# Minibinder design against a VapC45 PIN-like domain protein

The target was the VapC45 PIN-like domain-containing protein from a Kiritimatiellia bacterium.

Target sequence: MNTLWLDSAIPMRTVETATRLLADEWKICSIRKSDGDCLTDQQLKASLESSGPGTWLVLLDPALSGNPHRRNAWEALGVSLLILSRDWLDLSLETFSLRLMQRILDLDRLAKSDTPKMLDVPADPTARARTYTGK

Starting binder sequence: QYYPKFVYSPEIPGLEAALRLLKKELKEVENSKDIDEEYIRYLRKNIRLLEIFIEILKEDQEEEKKKKKKKKKKN

Predicted structure:
Amino acid sequence: MNTLWLDSAIPMRTVETATRLLADEWKICSIRKSDGDCLTDQQLKASLESSGPGTWLVLLDPALSGNPHRRNAWEALGVSLLILSRDWLDLSLETFSLRLMQRILDLDRLAKSDTPKMLDVPADPTARARTYTGK
Amino acid sequence: QYYPKFVYSPEIPGLEAALRLLKKELKEVENSKDIDEEYIRYLRKNIRLLEIFIEILKEDQEEEKKKKKKKKKKN
């Protein structure tokens, strides 16, 4: 079973939709704990390492797109990344949730690979996600 | 394989219209000579997504109606 981790910036509506949509195929986890606090960096690293090679992390952090050092640190943990570009910040909550779910639907095909992937994902649902090709 | 990308309105009437179109497309694909099982799976996932999202939006609307009714009684 593959694990999908959602960044704390991801709306609870989206976490709820992902859980209802994907429960049979994915374990859905959030960096935000039930009490509202986020996992520490140490806790997150341990959880990601224990989740195994089919683990995906969805990040809403536009600075990652331009920072290969930070991206490579995640790759070293064996984690695949779905990096949401800055244009996602302009979306309403409902549009954000809906478009992100569309993108997550494609992960089943990509999760068949044991090789970690790093994707830069535009908010426009017709735009292709771009794979980082290295450094 | 690149499948058609759907653009959905986040409002219930638009989502219901898109849901009808997806169900029609699924029926047509299931009846085709060269069945594309991956595309069928893709369509079914999008249909389920829209159904779940419509349910969530309807729940939100019912919650908002209850809050307005409660405020009106208090006044």

Nothing was measured; all structures and effects on binding were computed predictions.

## Trial 1: L57H and D60F

In the binder's second helix, L57 grazed target E94 and D60 formed a salt bridge with target R13. Altering them to histidine and phenylalanine loosened the predicted grip.

H57 packed against E94 and F60 against R13, but the bridge was gone, as was another between binder E55 and target R20. The added packing probably could not replace those charge pairs.

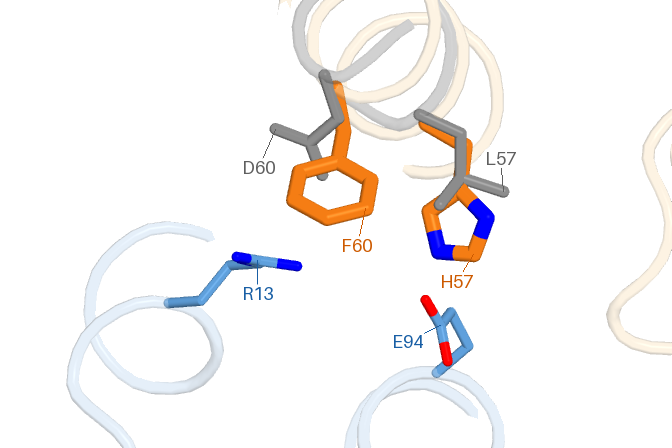
D60F and L57H beside target R13 and E94, with old side chains gray, new ones orange and target residues blue. In every panel, a dashed line is a polar contact in that particular model; the text goes by what most predictions agree on, which may be fewer bonds.

## Trial 2: R48H and E59S

Binder R48 hydrogen-bonded to the backbone of target R20 and rested on L21, while binder E59 paired with R20. With R48H and E59S, predicted binding was essentially unchanged from the working design, and neither change was kept.

H48 stayed on L21 and S59 had no lasting contact, suggesting that both lost polar interactions were dispensable.

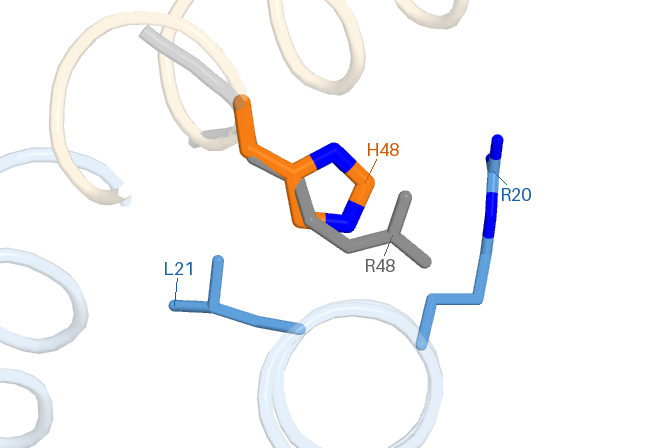
R48H with target R20 and L21.

## Trial 3: F6I and R41Q

F6, in the binder's N-terminal loop, made a backbone hydrogen bond to target Q102. R41, in the second helix, paired with target D108. F6I and R41Q left modelled binding about as it was and were not adopted.

I6 kept the bond, which needs no particular side chain. Q41 lost contact, but binder K45 also paired with D108 and may have sufficed.

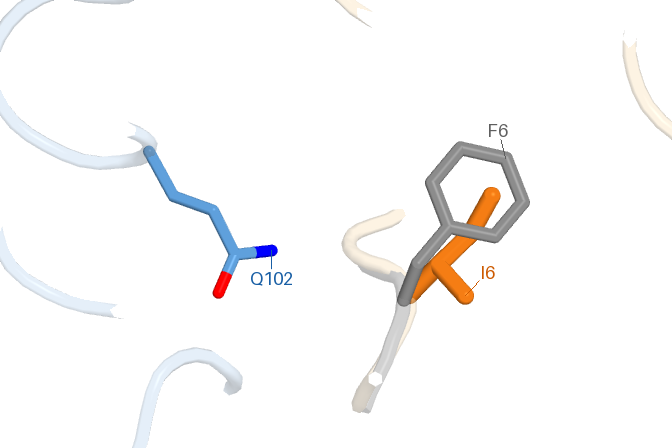
F6I with target Q102.

## Trial 4: F6A, L49E and I56V

Besides F6, this trial changed two residues of the binder's second helix: L49, nestled among target L21, L98, M101, Q102 and L105, and I56, which lay against R13, T17 and R20. Introduced together, the changes were a major setback for predicted binding.

No reliable pose emerged. Burying a carboxylate in a largely hydrophobic patch was the likeliest cause, although L49E was not tested alone.

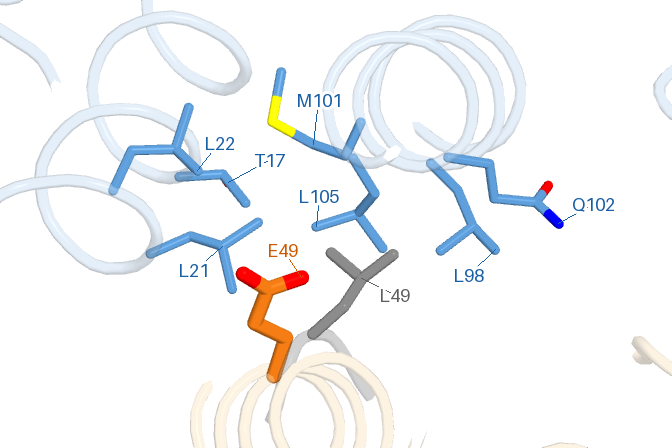
L49E laid onto the earlier design's pose, among target T17, L21, L22, L98, M101, Q102 and L105.

## Trial 5: R41M, Y42M and K45R

Binder R41 paired with target D108, Y42 brushed D106, and K45 bridged E25 and D108 while lying on L105. The variant's computed binding was on par with the working design, which stayed in place.

Neither methionine made steady contact. R45 kept both bridges and the L105 packing, so either long, positive side chain seemed to serve.

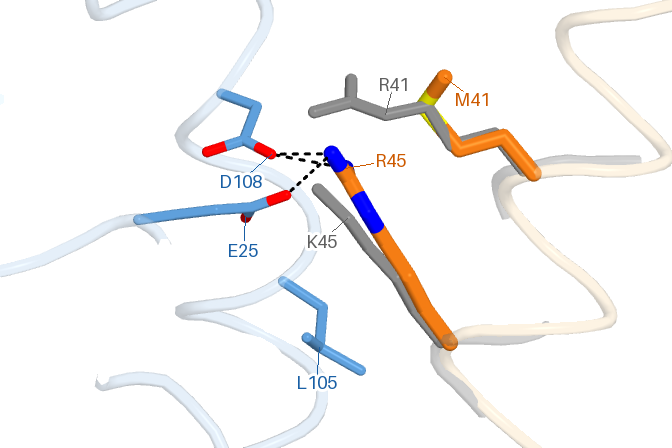
K45R and R41M with target E25, L105 and D108.

## Trial 6: L49P and F53L

Binder L49 filled the hydrophobic patch, and F53, one turn along, lay on target E94, S97 and L98. Upon L49P and F53L, the complex was predicted to form far less readily.

The variant could not be placed with confidence. Proline lacks the backbone NH that a helix needs, so it may have distorted this central stretch, while leucine offered less surface than phenylalanine.

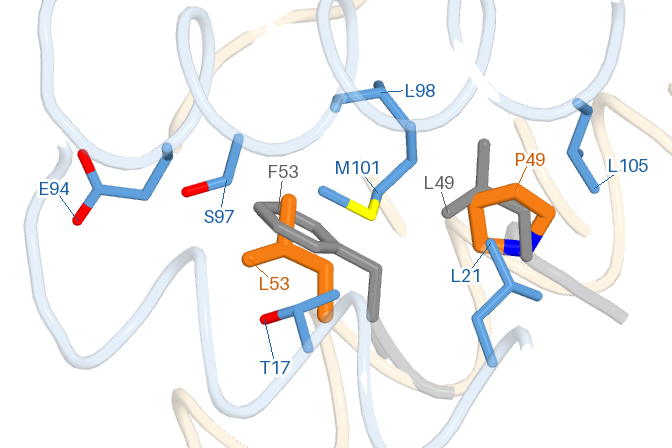
L49P and F53L with target T17, L21, E94, S97, L98, M101 and L105.

## Trial 7: Y2E, Y3F and K73W

Binder Y2 packed against and hydrogen-bonded to target R128, whereas Y3 and the C-terminal K73 had no steady partners. The three changes tightened the predicted grip, and all entered the working design.

E2 formed a salt bridge with R128, while F3 and W73 made no lasting contact. The new charge pair was the most plausible source of the gain, though it was not isolated.

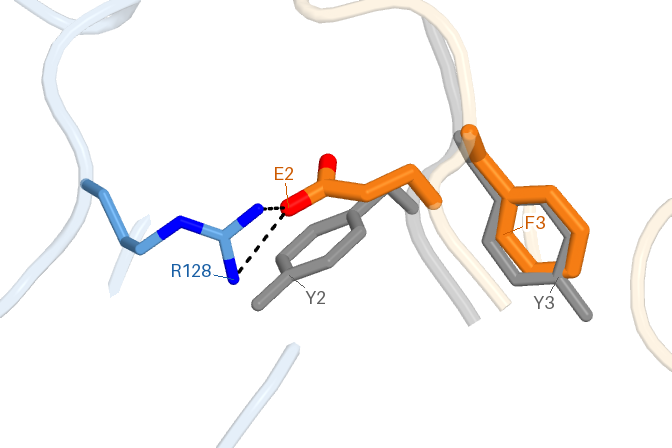
Y2E and Y3F with target R128.

## Trial 8: E2Q and L49N

Binder E2 paired with target R128, and L49 still occupied the patch around L98 and M101. Predicted binding with E2Q and L49N was a steep regression from the working design.

Again there was no dependable pose. Glutamine removed the charge at position 2, but the starting binder had docked without one, pointing to the small, polar N49 as the greater problem.

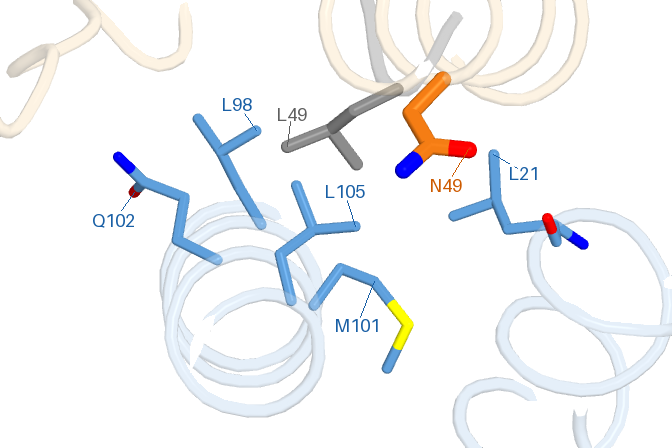
L49N with target L21, L98, M101, Q102 and L105.

## Trial 9: Y8L and E59R

Binder Y8 lay on target L98 and Q102, and E59 paired with R20. Y8L and E59R left predicted binding roughly level and were not carried forward.

L8 retained only L98, and R59 found a new partner in target E16. Binder L49 lost some packing while I52 and F53 gained some, so the shifts may have cancelled.

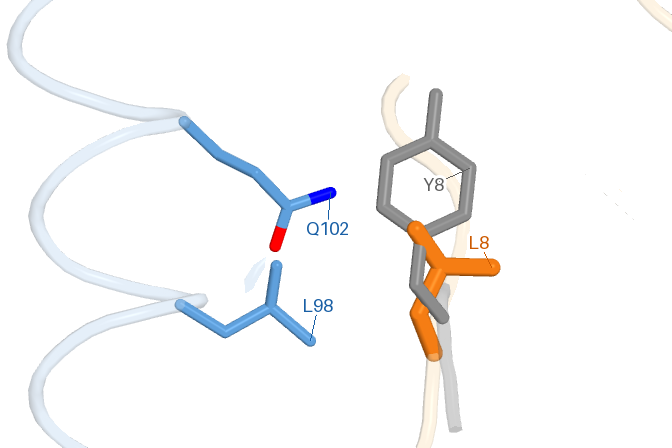
Y8L with target L98 and Q102.

## Trial 10: R48K and I56L

In the working design, binder R48 rested on target L21 and hydrogen-bonded to its backbone, while I56 touched T17 and R20. R48K and I56L together were a setback for modelled binding.

K48 lost the hydrogen bond, L56 kept only T17, and binder E55 and E59 both let go of R20. Since R48H had been tolerated without a backbone bond, the wider loss around R20 was the likelier cause.

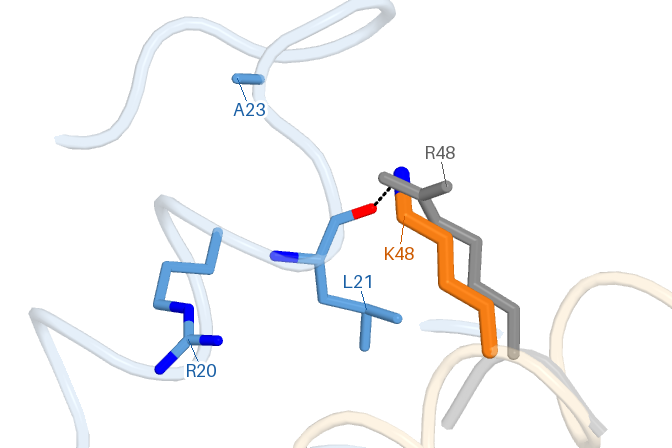
R48K with target R20, L21 and A23.

## Trial 11: F53Q and D60A

Binder F53 covered target T17, E94, S97 and L98, and D60 paired with R13. The F53Q and D60A variant was predicted to bind more weakly than the working design.

Q53 only skimmed the surface, A60 lost contact, and binder P10, L49 and I56 each shed some packing. The missing ring and the missing charge could both have contributed.

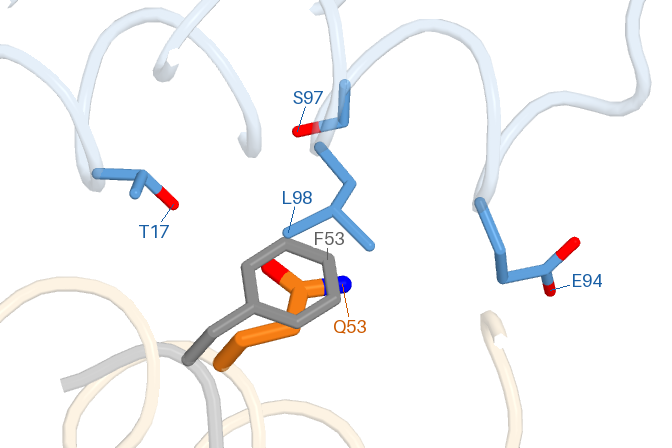
F53Q with target T17, E94, S97 and L98.

## Trial 12: E2D, F6Y and R48V

Binder E2 paired with target R128, F6 bonded to Q102 through its backbone, and R48 held L21. Upon these three changes, the modelled complex formed less readily.

The shorter D2 scarcely reached R128. Y6 kept its backbone bond, and V48 packed on L21 without a hydrogen bond. Poorer reach at position 2 may have mattered, but the effects could not be separated.

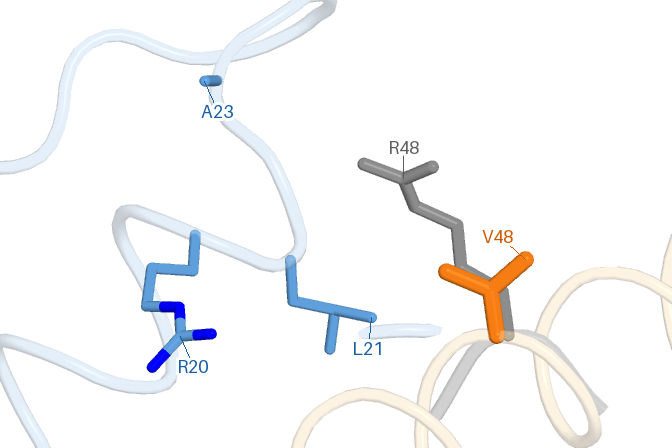
R48V with target R20, L21 and A23.

## Trial 13: K5R and N46H

Binder K5 lay against target T126, and N46, in the second helix, just reached L105. K5R and N46H tightened the predicted grip, and both joined the working design.

R5 spread across P125, T126 and R128, while H46 packed on Q102 and L105. The extra packing apparently outweighed any repulsion between R5 and nearby target R103 and R128.

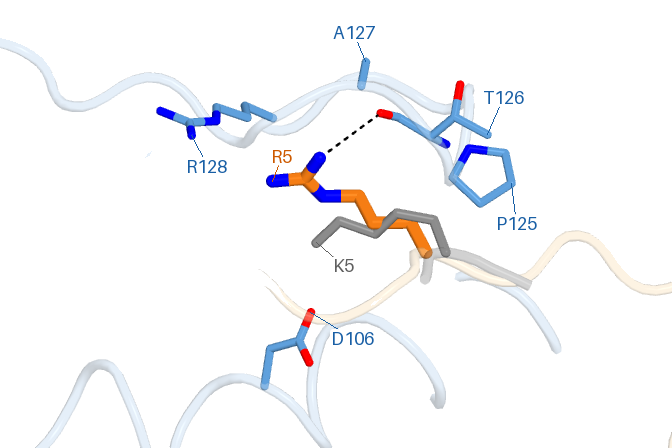
K5R with target D106, P125, T126, A127 and R128.

## Trial 14: F6Y and K45Y

Binder F6 made its backbone bond to target Q102, and K45 bridged E25 and D108 beside L105. In the predictions, F6Y with K45Y fell behind the working design.

Y6 kept the bond. Y45 packed on L21, L22 and L105 and hydrogen-bonded to E25, but could form no salt bridges. Although binder R41 picked up E25, this acidic edge seemed to prefer a positive charge at position 45.

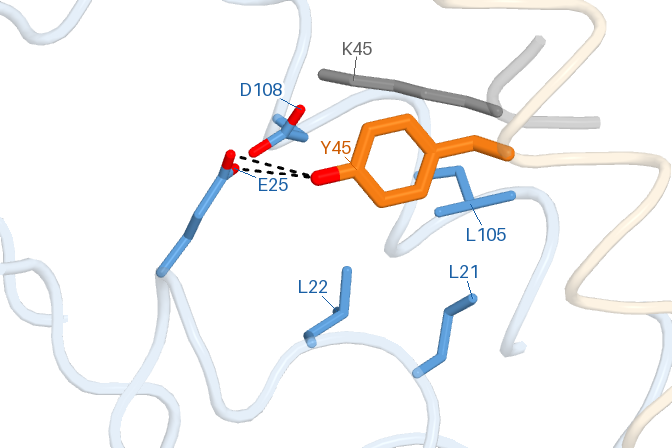
K45Y with target L21, L22, E25, L105 and D108.

## Trial 15: E2D and L49F

Binder E2 paired with target R128, and L49 touched L21, L98, M101, Q102 and L105. E2D and L49F weakened computed binding.

This time D2 kept the bridge. F49 gained T17 but lost L21 and Q102, and binder K45, H46 and F53 each lost a contact while others appeared. The ring probably shifted the helix, suggesting that shape mattered here as well as hydrophobicity.

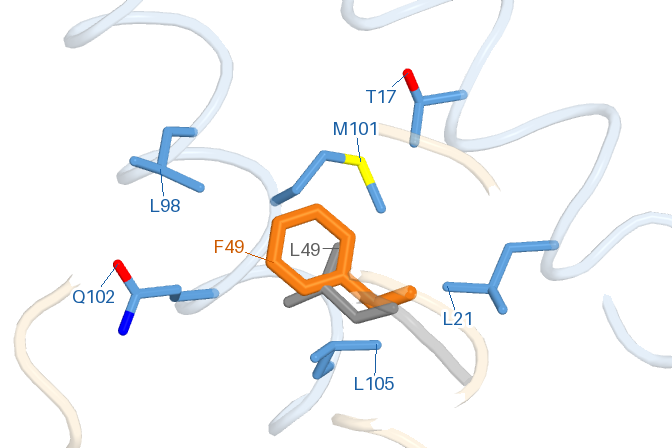
L49F with target T17, L21, L98, M101, Q102 and L105.

## Trial 16: V7D and I52V

Binder V7 rested on target P125, and I52 on R20 and L21. Introduced together, V7D and I52V improved predicted binding and were kept.

D7 stayed on P125 and added a salt bridge with target R99, although binder R5 left P125. V52 preserved its predecessor's contacts, making the new charge pair the more likely benefit.

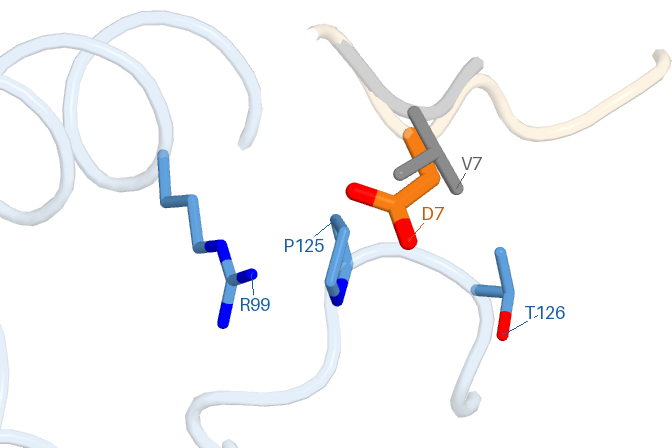
V7D with target R99, P125 and T126.

## The final design

The best design carried Y2E, Y3F, K5R, V7D, N46H, I52V and K73W. It was predicted to bind far better than the starting binder, with a confidently modelled interface.

Final sequence: QEFPRFDYSPEIPGLEAALRLLKKELKEVENSKDIDEEYIRYLRKHIRLLEVFIEILKEDQEEEKKKKKKKKWKN

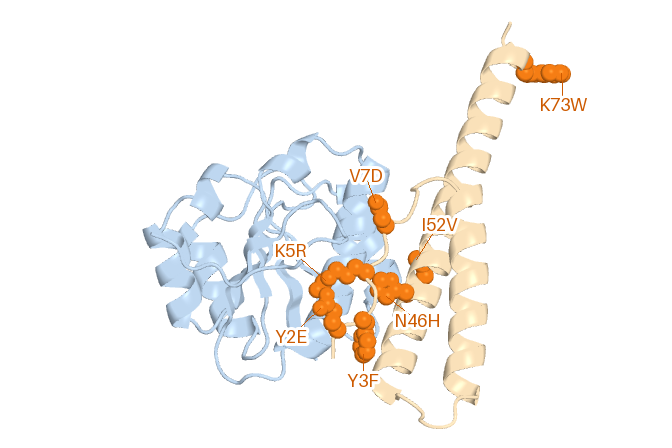
The final complex, with the target pale blue, the binder pale orange and side chains that differ from the start as orange spheres.

## What this target wants from a binder

The predictions favored a hydrophobic helix face with leucine at binder position 49, set among target L21, L98, M101, Q102 and L105. Binder F53 and I56 extended that face, with valine or isoleucine at 52 and histidine at 46 against target L105.

Around this core, they favored complementary charges: glutamate at binder position 2 for target R128, aspartate at 7 for R99, glutamate at 55 for R20, aspartate at 60 for R13, and lysine or arginine at 45 for D108. The binder's loop added packing through R5 and Y8, and a backbone bond from position 6 to target Q102. Positions 41 and 59 appeared more forgiving.

The changes to avoid, judging from variants that always combined several, were charged, polar, helix-breaking or bulkier residues at 49, loss of the ring at 53, and loss of charge at 45 or 60. Added packing did not appear to make up for those salt bridges.